Client: My target is the Holliday junction resolvase RusA, a prophage-encoded endonuclease from Clostridiaceae: MGPEGHIQTILTPNGKIEDELRITIPDIPPSNNKYMGRGSTYTQAFQYQAEKKKWQSVIGWLVREQKWAQNPLKKAVVEITYFFKDKRRRDPDNYSGKFILDSLVRAGVLQDDSFGNIELILKGNYDKKNPRTEVRVRKNE

My starting nanobody is: EVQLVESGGGLVQAGGSLRLSCVASGITVSNRYMAWYRQPPGNERDWVATIFLGYTWYADSVKGRFTVSRDNAKNTLYLQMNSLEPEDTATYYCWDKRYDIWGQGTLVTVSS

This is the structural model for those sequences.
Amino acid sequence: MGPEGHIQTILTPNGKIEDELRITIPDIPPSNNKYMGRGSTYTQAFQYQAEKKKWQSVIGWLVREQKWAQNPLKKAVVEITYFFKDKRRRDPDNYSGKFILDSLVRAGVLQDDSFGNIELILKGNYDKKNPRTEVRVRKNE
Amino acid sequence: EVQLVESGGGLVQAGGSLRLSCVASGITVSNRYMAWYRQPPGNERDWVATIFLGYTWYADSVKGRFTVSRDNAKNTLYLQMNSLEPEDTATYYCWDKRYDIWGQGTLVTVSS
Repeated sequence: MGPEGHIQTILTPNGKIEDELRITIPDIPPSNNKYMGRGSTYTQAFQYQAEKKKWQSVIGWLVREQKWAQNPLKKAVVEITYFFKDKRRRDPDNYSGKFILDSLVRAGVLQDDSFGNIELILKGNYDKKNPRTEVRVRKNE
Repeated sequence: EVQLVESGGGLVQAGGSLRLSCVASGITVSNRYMAWYRQPPGNERDWVATIFLGYTWYADSVKGRFTVSRDNAKNTLYLQMNSLEPEDTATYYCWDKRYDIWGQGTLVTVSS
């Protein structure tokens, strides 16, 4: 069986494995504002739960493929980089990563996602041909 | 040995439809992170569509016209292409993310 191609566990010639989770999702979470509209609260609640379940499933699977064997991290740095399909203005507070952070807690990577547990780094880039979300998690201390 | 073999390409008139197949061996296709790419003549390879678990994603240029799916019993990934345009002319490749394995491709030509 070949190496897992989506895992960026760094195996050097000296055999050292870096203690960093790296996953790539071929999607970007919707803006936080998408589900706060006035016009169709029942439908929007259903869509919110469906989106949440999608992110939980995708992240959970990717974490399992990396064979994450550590206890959930008490202190972590979480870096989320979005690669948007266009260069339209996007404000970071509308892309706070709530679905991603909740999914990392559910998957057993993080103990919790409060300020006492994580430092969150949000980055926005552009890639029209391969829009995606890249997530990196490392122990902080 | 993991292999991916594409088929179903050919010549089709604009507005027509084709279904491409990608038969896998050495792996089972169910739940896997797999994708279709295409390479137009003289151009770089472009992402077309991805399937992972029960979810699908599409490039903007093909949304609403192309559908990726899989048949676990036949161990086959499909790309249904409708409302074809001359700009869809390319060699289409099936890809498996885990092994980073590509098929040899199948040529689709869309004429005016």

How does it sit?

Consultant: All structures and binding effects here are computed predictions, not experimental findings. With each chain numbered sequentially, the binder's CDR2 residues Phe52, Leu53 and Tyr55 lie against a target helix bearing Lys54, Ser57, Val58, Trp61 and Leu62. Binder Tyr33, Thr50 and Trp57 meet the target's loop at Pro26, while binder Asp46, Asp60 and Arg98 form salt bridges with target Lys129, Lys85 and Glu4, respectively.

Client: The first round is Y55L+Y99G. Binder Tyr55 rests on target Lys54 and Val58, and binder Tyr99 has no steady contact. True or false: the pair strengthens binding.

Consultant: False; predicted binding gets weaker, so the start remains the current lead. Leu55 keeps target Lys54 but loses Val58, and Gly99 makes no lasting contact. The lost packing may matter, but this round cannot separate the two mutations.

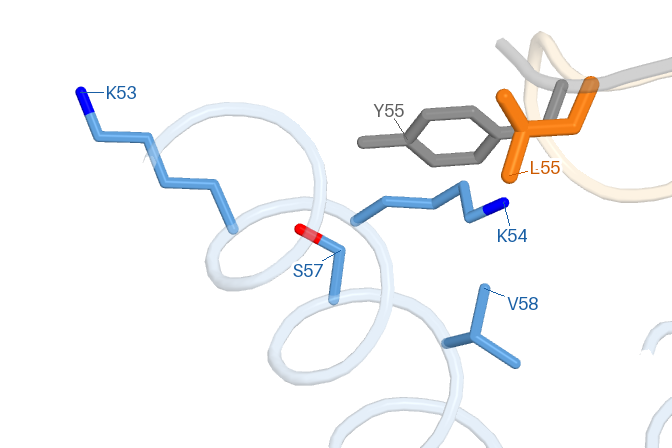
Y55L near target Lys54 and Val58, with the old side chain gray, the new one orange and target residues blue. Dashes in these pictures mark polar contacts in a single prediction; some don't hold up in repeat predictions, and the text doesn't count them.

Client: How does F52L fare against the current lead?

Consultant: Binder Phe52 packs against target Val58, Trp61 and Leu62. The variant is predicted to fare far better and becomes the current lead. Leu52 touches the same three residues, so the contacts alone don't explain the gain. Perhaps a smaller, branched side chain fits this hydrophobic patch better than a flat ring.

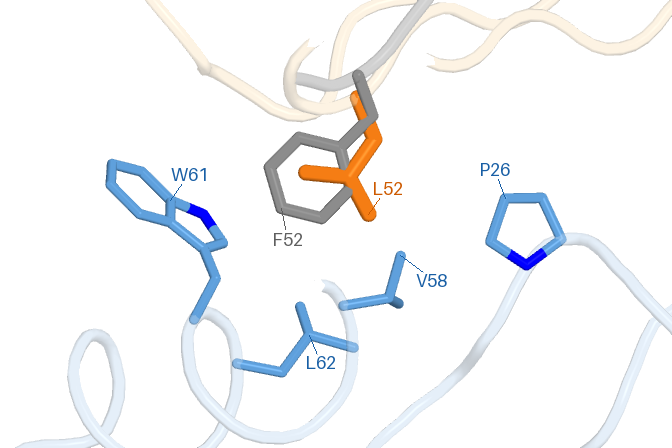
F52L among target Pro26, Val58, Trp61 and Leu62.

Client: Tell me whether G54E+K97Y affects binding.

Consultant: Binder Gly54 has no steady contact, and Lys97 only grazes target Thr24. Predicted binding improves, and both mutations carry forward. Glu54 stays clear of the target, while Tyr97 hydrogen-bonds to the target's Thr24 backbone and packs against its Leu62. Binder Tyr33 also gains that backbone and target Trp61, and binder Trp47 reaches target Asn130, though binder Trp57 loses its hydrogen bond to the target's Pro26 backbone. Tyrosine plausibly suits a spot between a strand and a hydrophobic helix face, but neither mutation is tested alone.

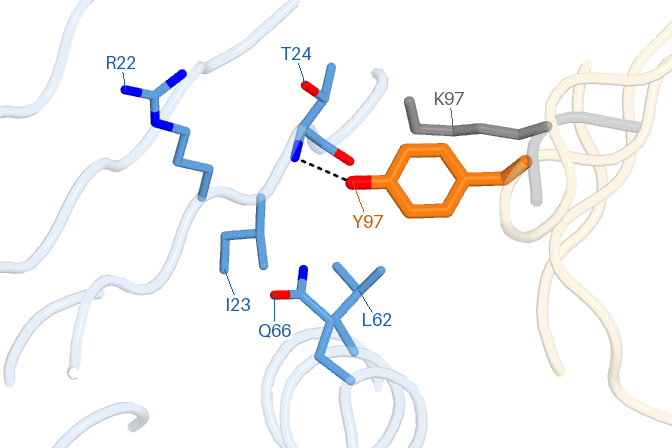
K97Y beside target Thr24 and Leu62.

Client: Is L52M worth synthesizing for tighter binding?

Consultant: In the current lead, binder Leu52 touches target Val58 and Trp61. Probably not; predicted binding looks unchanged, so leucine stays. Met52 keeps both contacts and adds target Leu62, suggesting that a flexible hydrophobic chain serves about equally well.

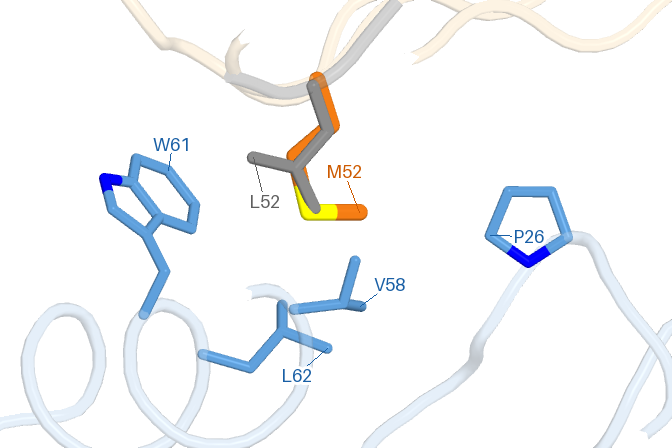
L52M among target Val58, Trp61 and Leu62.

Client: Is L52N, at that same site on target Val58 and Trp61, favourable or unfavourable?

Consultant: Strongly unfavourable in the predictions, so it is dropped. Asn52 retains only target Trp61, and binder Trp47 trades target Pro131 for Pro26. Asparagine is close to leucine in size, so the likely trouble is a polar amide on a nonpolar surface.

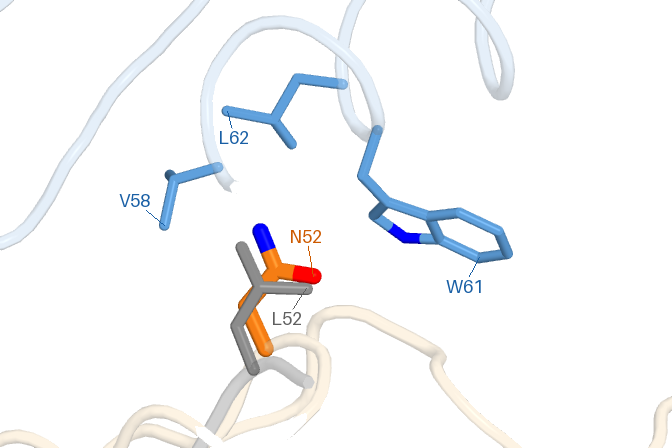
L52N facing target Val58, Trp61 and Leu62.

Client: What does Y55L do on its own, where binder Tyr55 covers target Lys54 and Val58?

Consultant: It weakens predicted binding, and tyrosine stays. Leu55 again holds target Lys54 and loses Val58. With the mutation isolated, it seems the longer aromatic side chain is needed to span both.

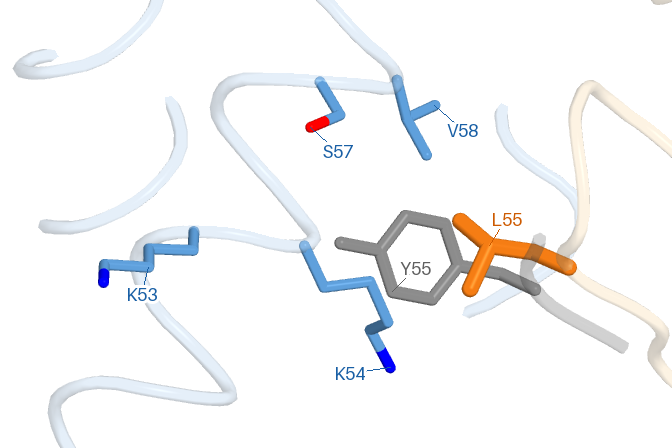
Y55L alongside target Lys54, Ser57 and Val58.

Client: True or false: L52E, replacing the leucine on target Val58 and Trp61, strengthens binding.

Consultant: False; predicted binding gets much weaker, and the current lead stands. No reliable pose emerges, so I can't name new contacts. Burying a charge against that hydrophobic patch is probably costly.

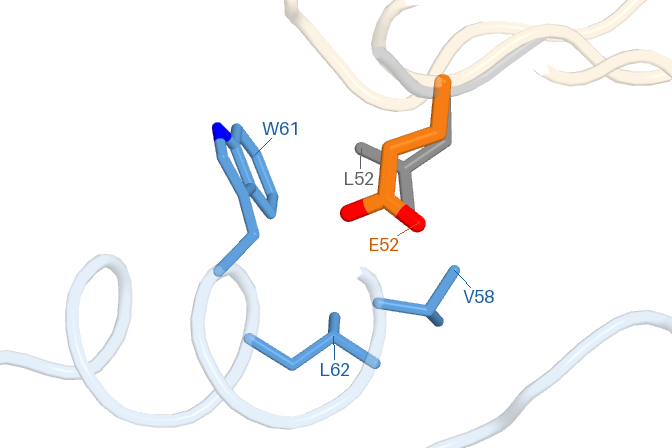
L52E laid onto the earlier design's pose, near target Val58, Trp61 and Leu62.

Client: How does N31I compare with the current lead?

Consultant: Binder Asn31, in CDR1, now has a backbone hydrogen bond to target Trp61. The variant is predicted to fare about equally and isn't kept. Ile31 merely brushes that tryptophan, so the extra hydrophobic bulk apparently finds little to grip.

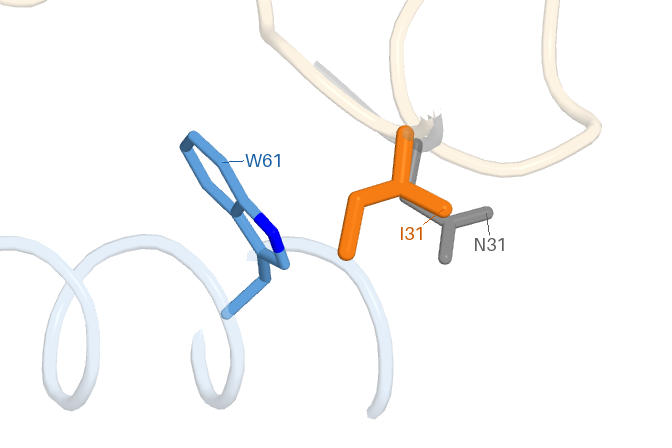
N31I next to target Trp61.

Client: Does N31H, at the same hydrogen-bonding position, affect binding?

Consultant: It doesn't appear to in the predictions, and asparagine stays. His31 also makes only glancing contact with target Trp61, which suggests the hydrogen bond contributes little.

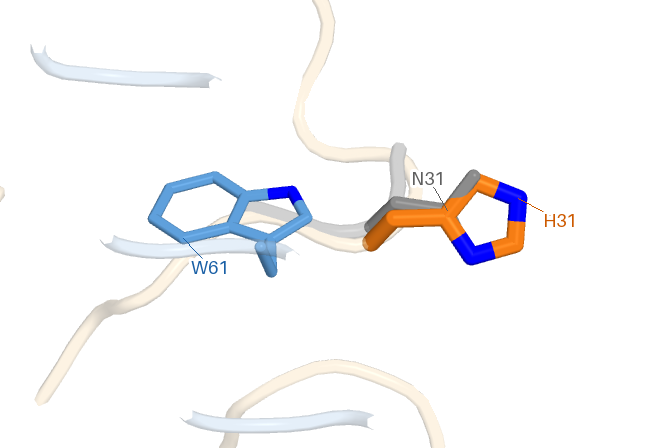
N31H next to target Trp61.

Client: Would R98P be worth making?

Consultant: In the current lead, binder Arg98 in CDR3 packs against target Glu65, forms a salt bridge with it and hydrogen-bonds to its backbone, but also sits near the like charge of target Lys67. Yes, likely worth it: predicted binding improves, making this the current lead. Pro98 packs against target Trp61 and Glu65, while binder Tyr33 loses target Pro26. Relief of the repulsion, new nonpolar packing or a stiffer loop may outweigh the lost salt bridge.

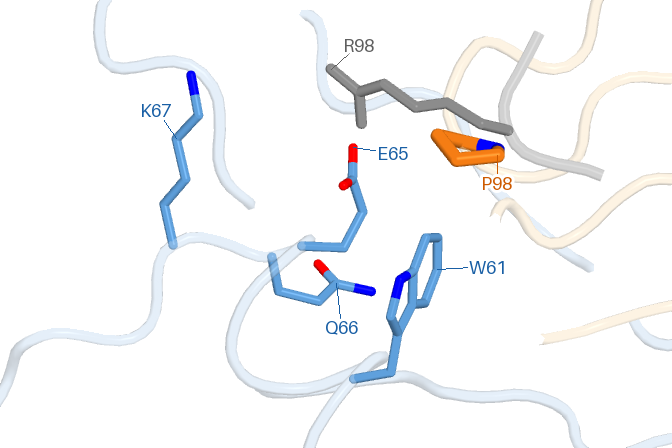
R98P near target Trp61, Glu65 and Lys67.

Client: Is N31A favourable or unfavourable, given binder Asn31's backbone hydrogen bond to target Trp61?

Consultant: Neither; it looks neutral in the predictions and isn't adopted. Ala31 preserves that bond, which needs no particular side chain. Together with isoleucine and histidine, this points to a tolerant position.

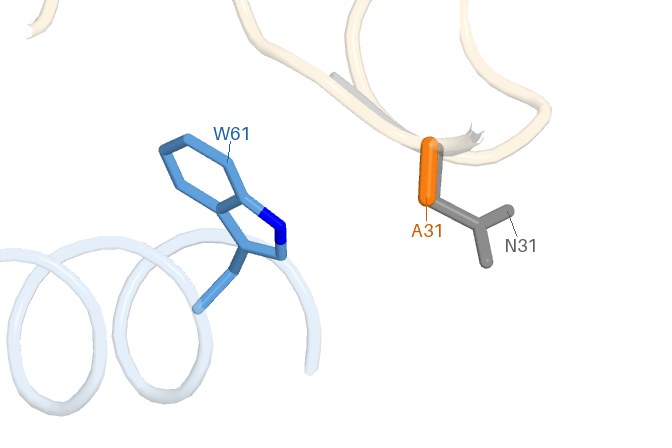
N31A next to target Trp61.

Client: What does L52S do, in place of the leucine packed on target Val58 and Trp61?

Consultant: It greatly weakens predicted binding, so leucine stays. The pose is too uncertain to assign contacts. Serine is small and polar, and presumably leaves the hydrophobic patch uncovered.

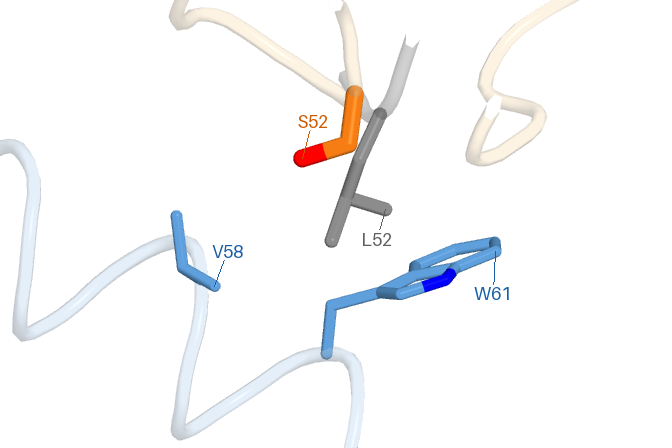
L52S near target Val58 and Trp61.

Client: True or false: L53F+P98M strengthens binding.

Consultant: Binder Leu53 lies on target Ser57 and Trp61, and binder Pro98 on target Trp61 and Glu65. False; predicted binding gets weaker, and neither mutation is kept. Both new residues retain those contacts, and Met98 adds target Gln66, so the contacts don't account for the decline. Extra bulk or lost loop rigidity could be responsible, but I can't single out either mutation.

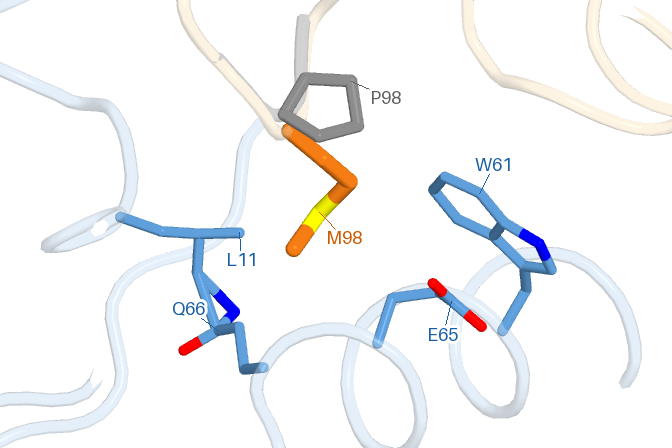
P98M near target Trp61, Glu65 and Gln66.

Client: How does L53S fare, replacing the leucine on target Ser57 and Trp61?

Consultant: It is predicted to fare worse, so the current lead holds. Ser53 has no steady contact, and binder Tyr55 loses target Val58. Leucine probably both covers the helix and helps seat its CDR2 neighbour.

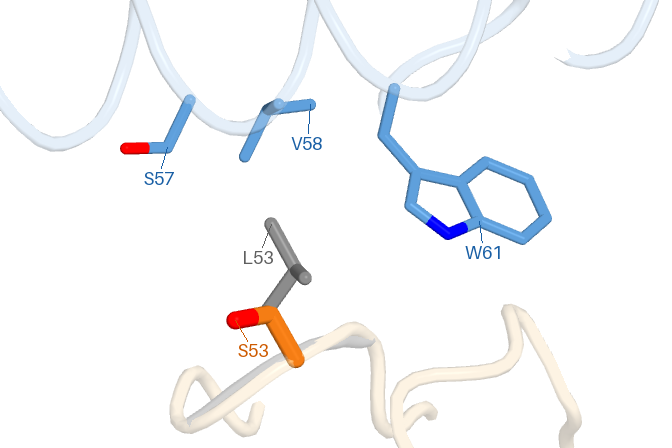
L53S near target Ser57, Val58 and Trp61.

Client: Tell me whether R32K affects binding.

Consultant: Binder Arg32 packs against target Trp61. It seems to: predicted binding weakens, and arginine stays. Lys32 keeps that contact and adds a salt bridge to target Glu65. Binder Trp47 gains target Pro26, and binder Tyr97 and Asp100 gain hydrogen bonds to target Gln66 and the Gly2 backbone, respectively. However, Tyr97 loses its bond to the target's Thr24 backbone, and binder Pro98 leaves Trp61. Those losses may outweigh the new polar contacts.

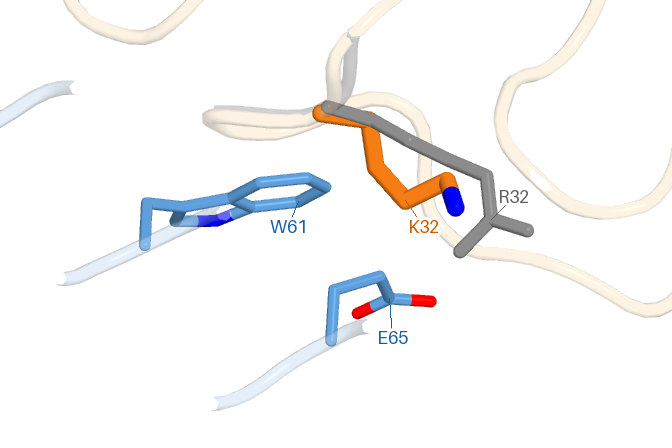
R32K beside target Trp61 and Glu65.

Client: Which design comes out best overall?

Consultant: The one carrying F52L+G54E+K97Y+R98P, predicted to bind far better than the start, with a confidently modelled interface: EVQLVESGGGLVQAGGSLRLSCVASGITVSNRYMAWYRQPPGNERDWVATILLEYTWYADSVKGRFTVSRDNAKNTLYLQMNSLEPEDTATYYCWDYPYDIWGQGTLVTVSS

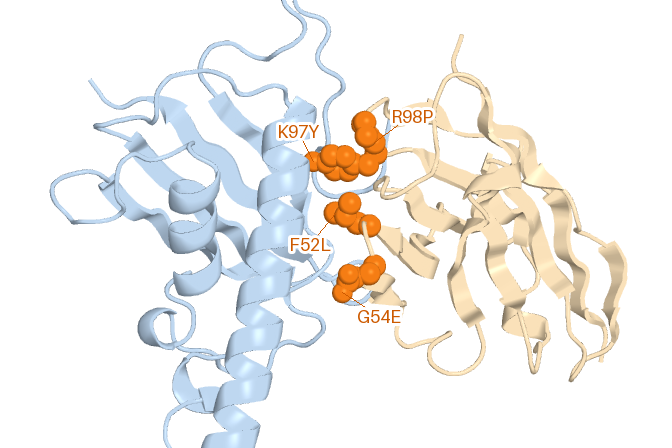
The final complex, with the target pale blue, the binder pale orange and side chains that differ from the start as orange spheres.

Client: So what does this target want from a binder?

Consultant: The predictions favor nonpolar cover for the target's helix face around Val58, Trp61 and Leu62. Binder position 52 is the most sensitive one tried: leucine or methionine suits it, phenylalanine less so, and the polar or charged replacements do very poorly. They also favor leucine over serine at binder position 53, tyrosine over leucine at 55, arginine over lysine at 32 and proline over arginine at 98, while position 31 is tolerant.

Binder Tyr33 and Tyr97 hydrogen-bond to the target's Thr24 backbone, although Tyr97's benefit is seen only together with Glu54. Binder Trp57 on target Pro26 and Asp27, and the framework salt bridges to target Lys85 and Lys129, also support the modelled interface but are untested.

The predictions argue against shrinking binder positions 53 and 55, and against trusting an added salt bridge at target Glu65 when packing or backbone hydrogen bonds are lost in exchange.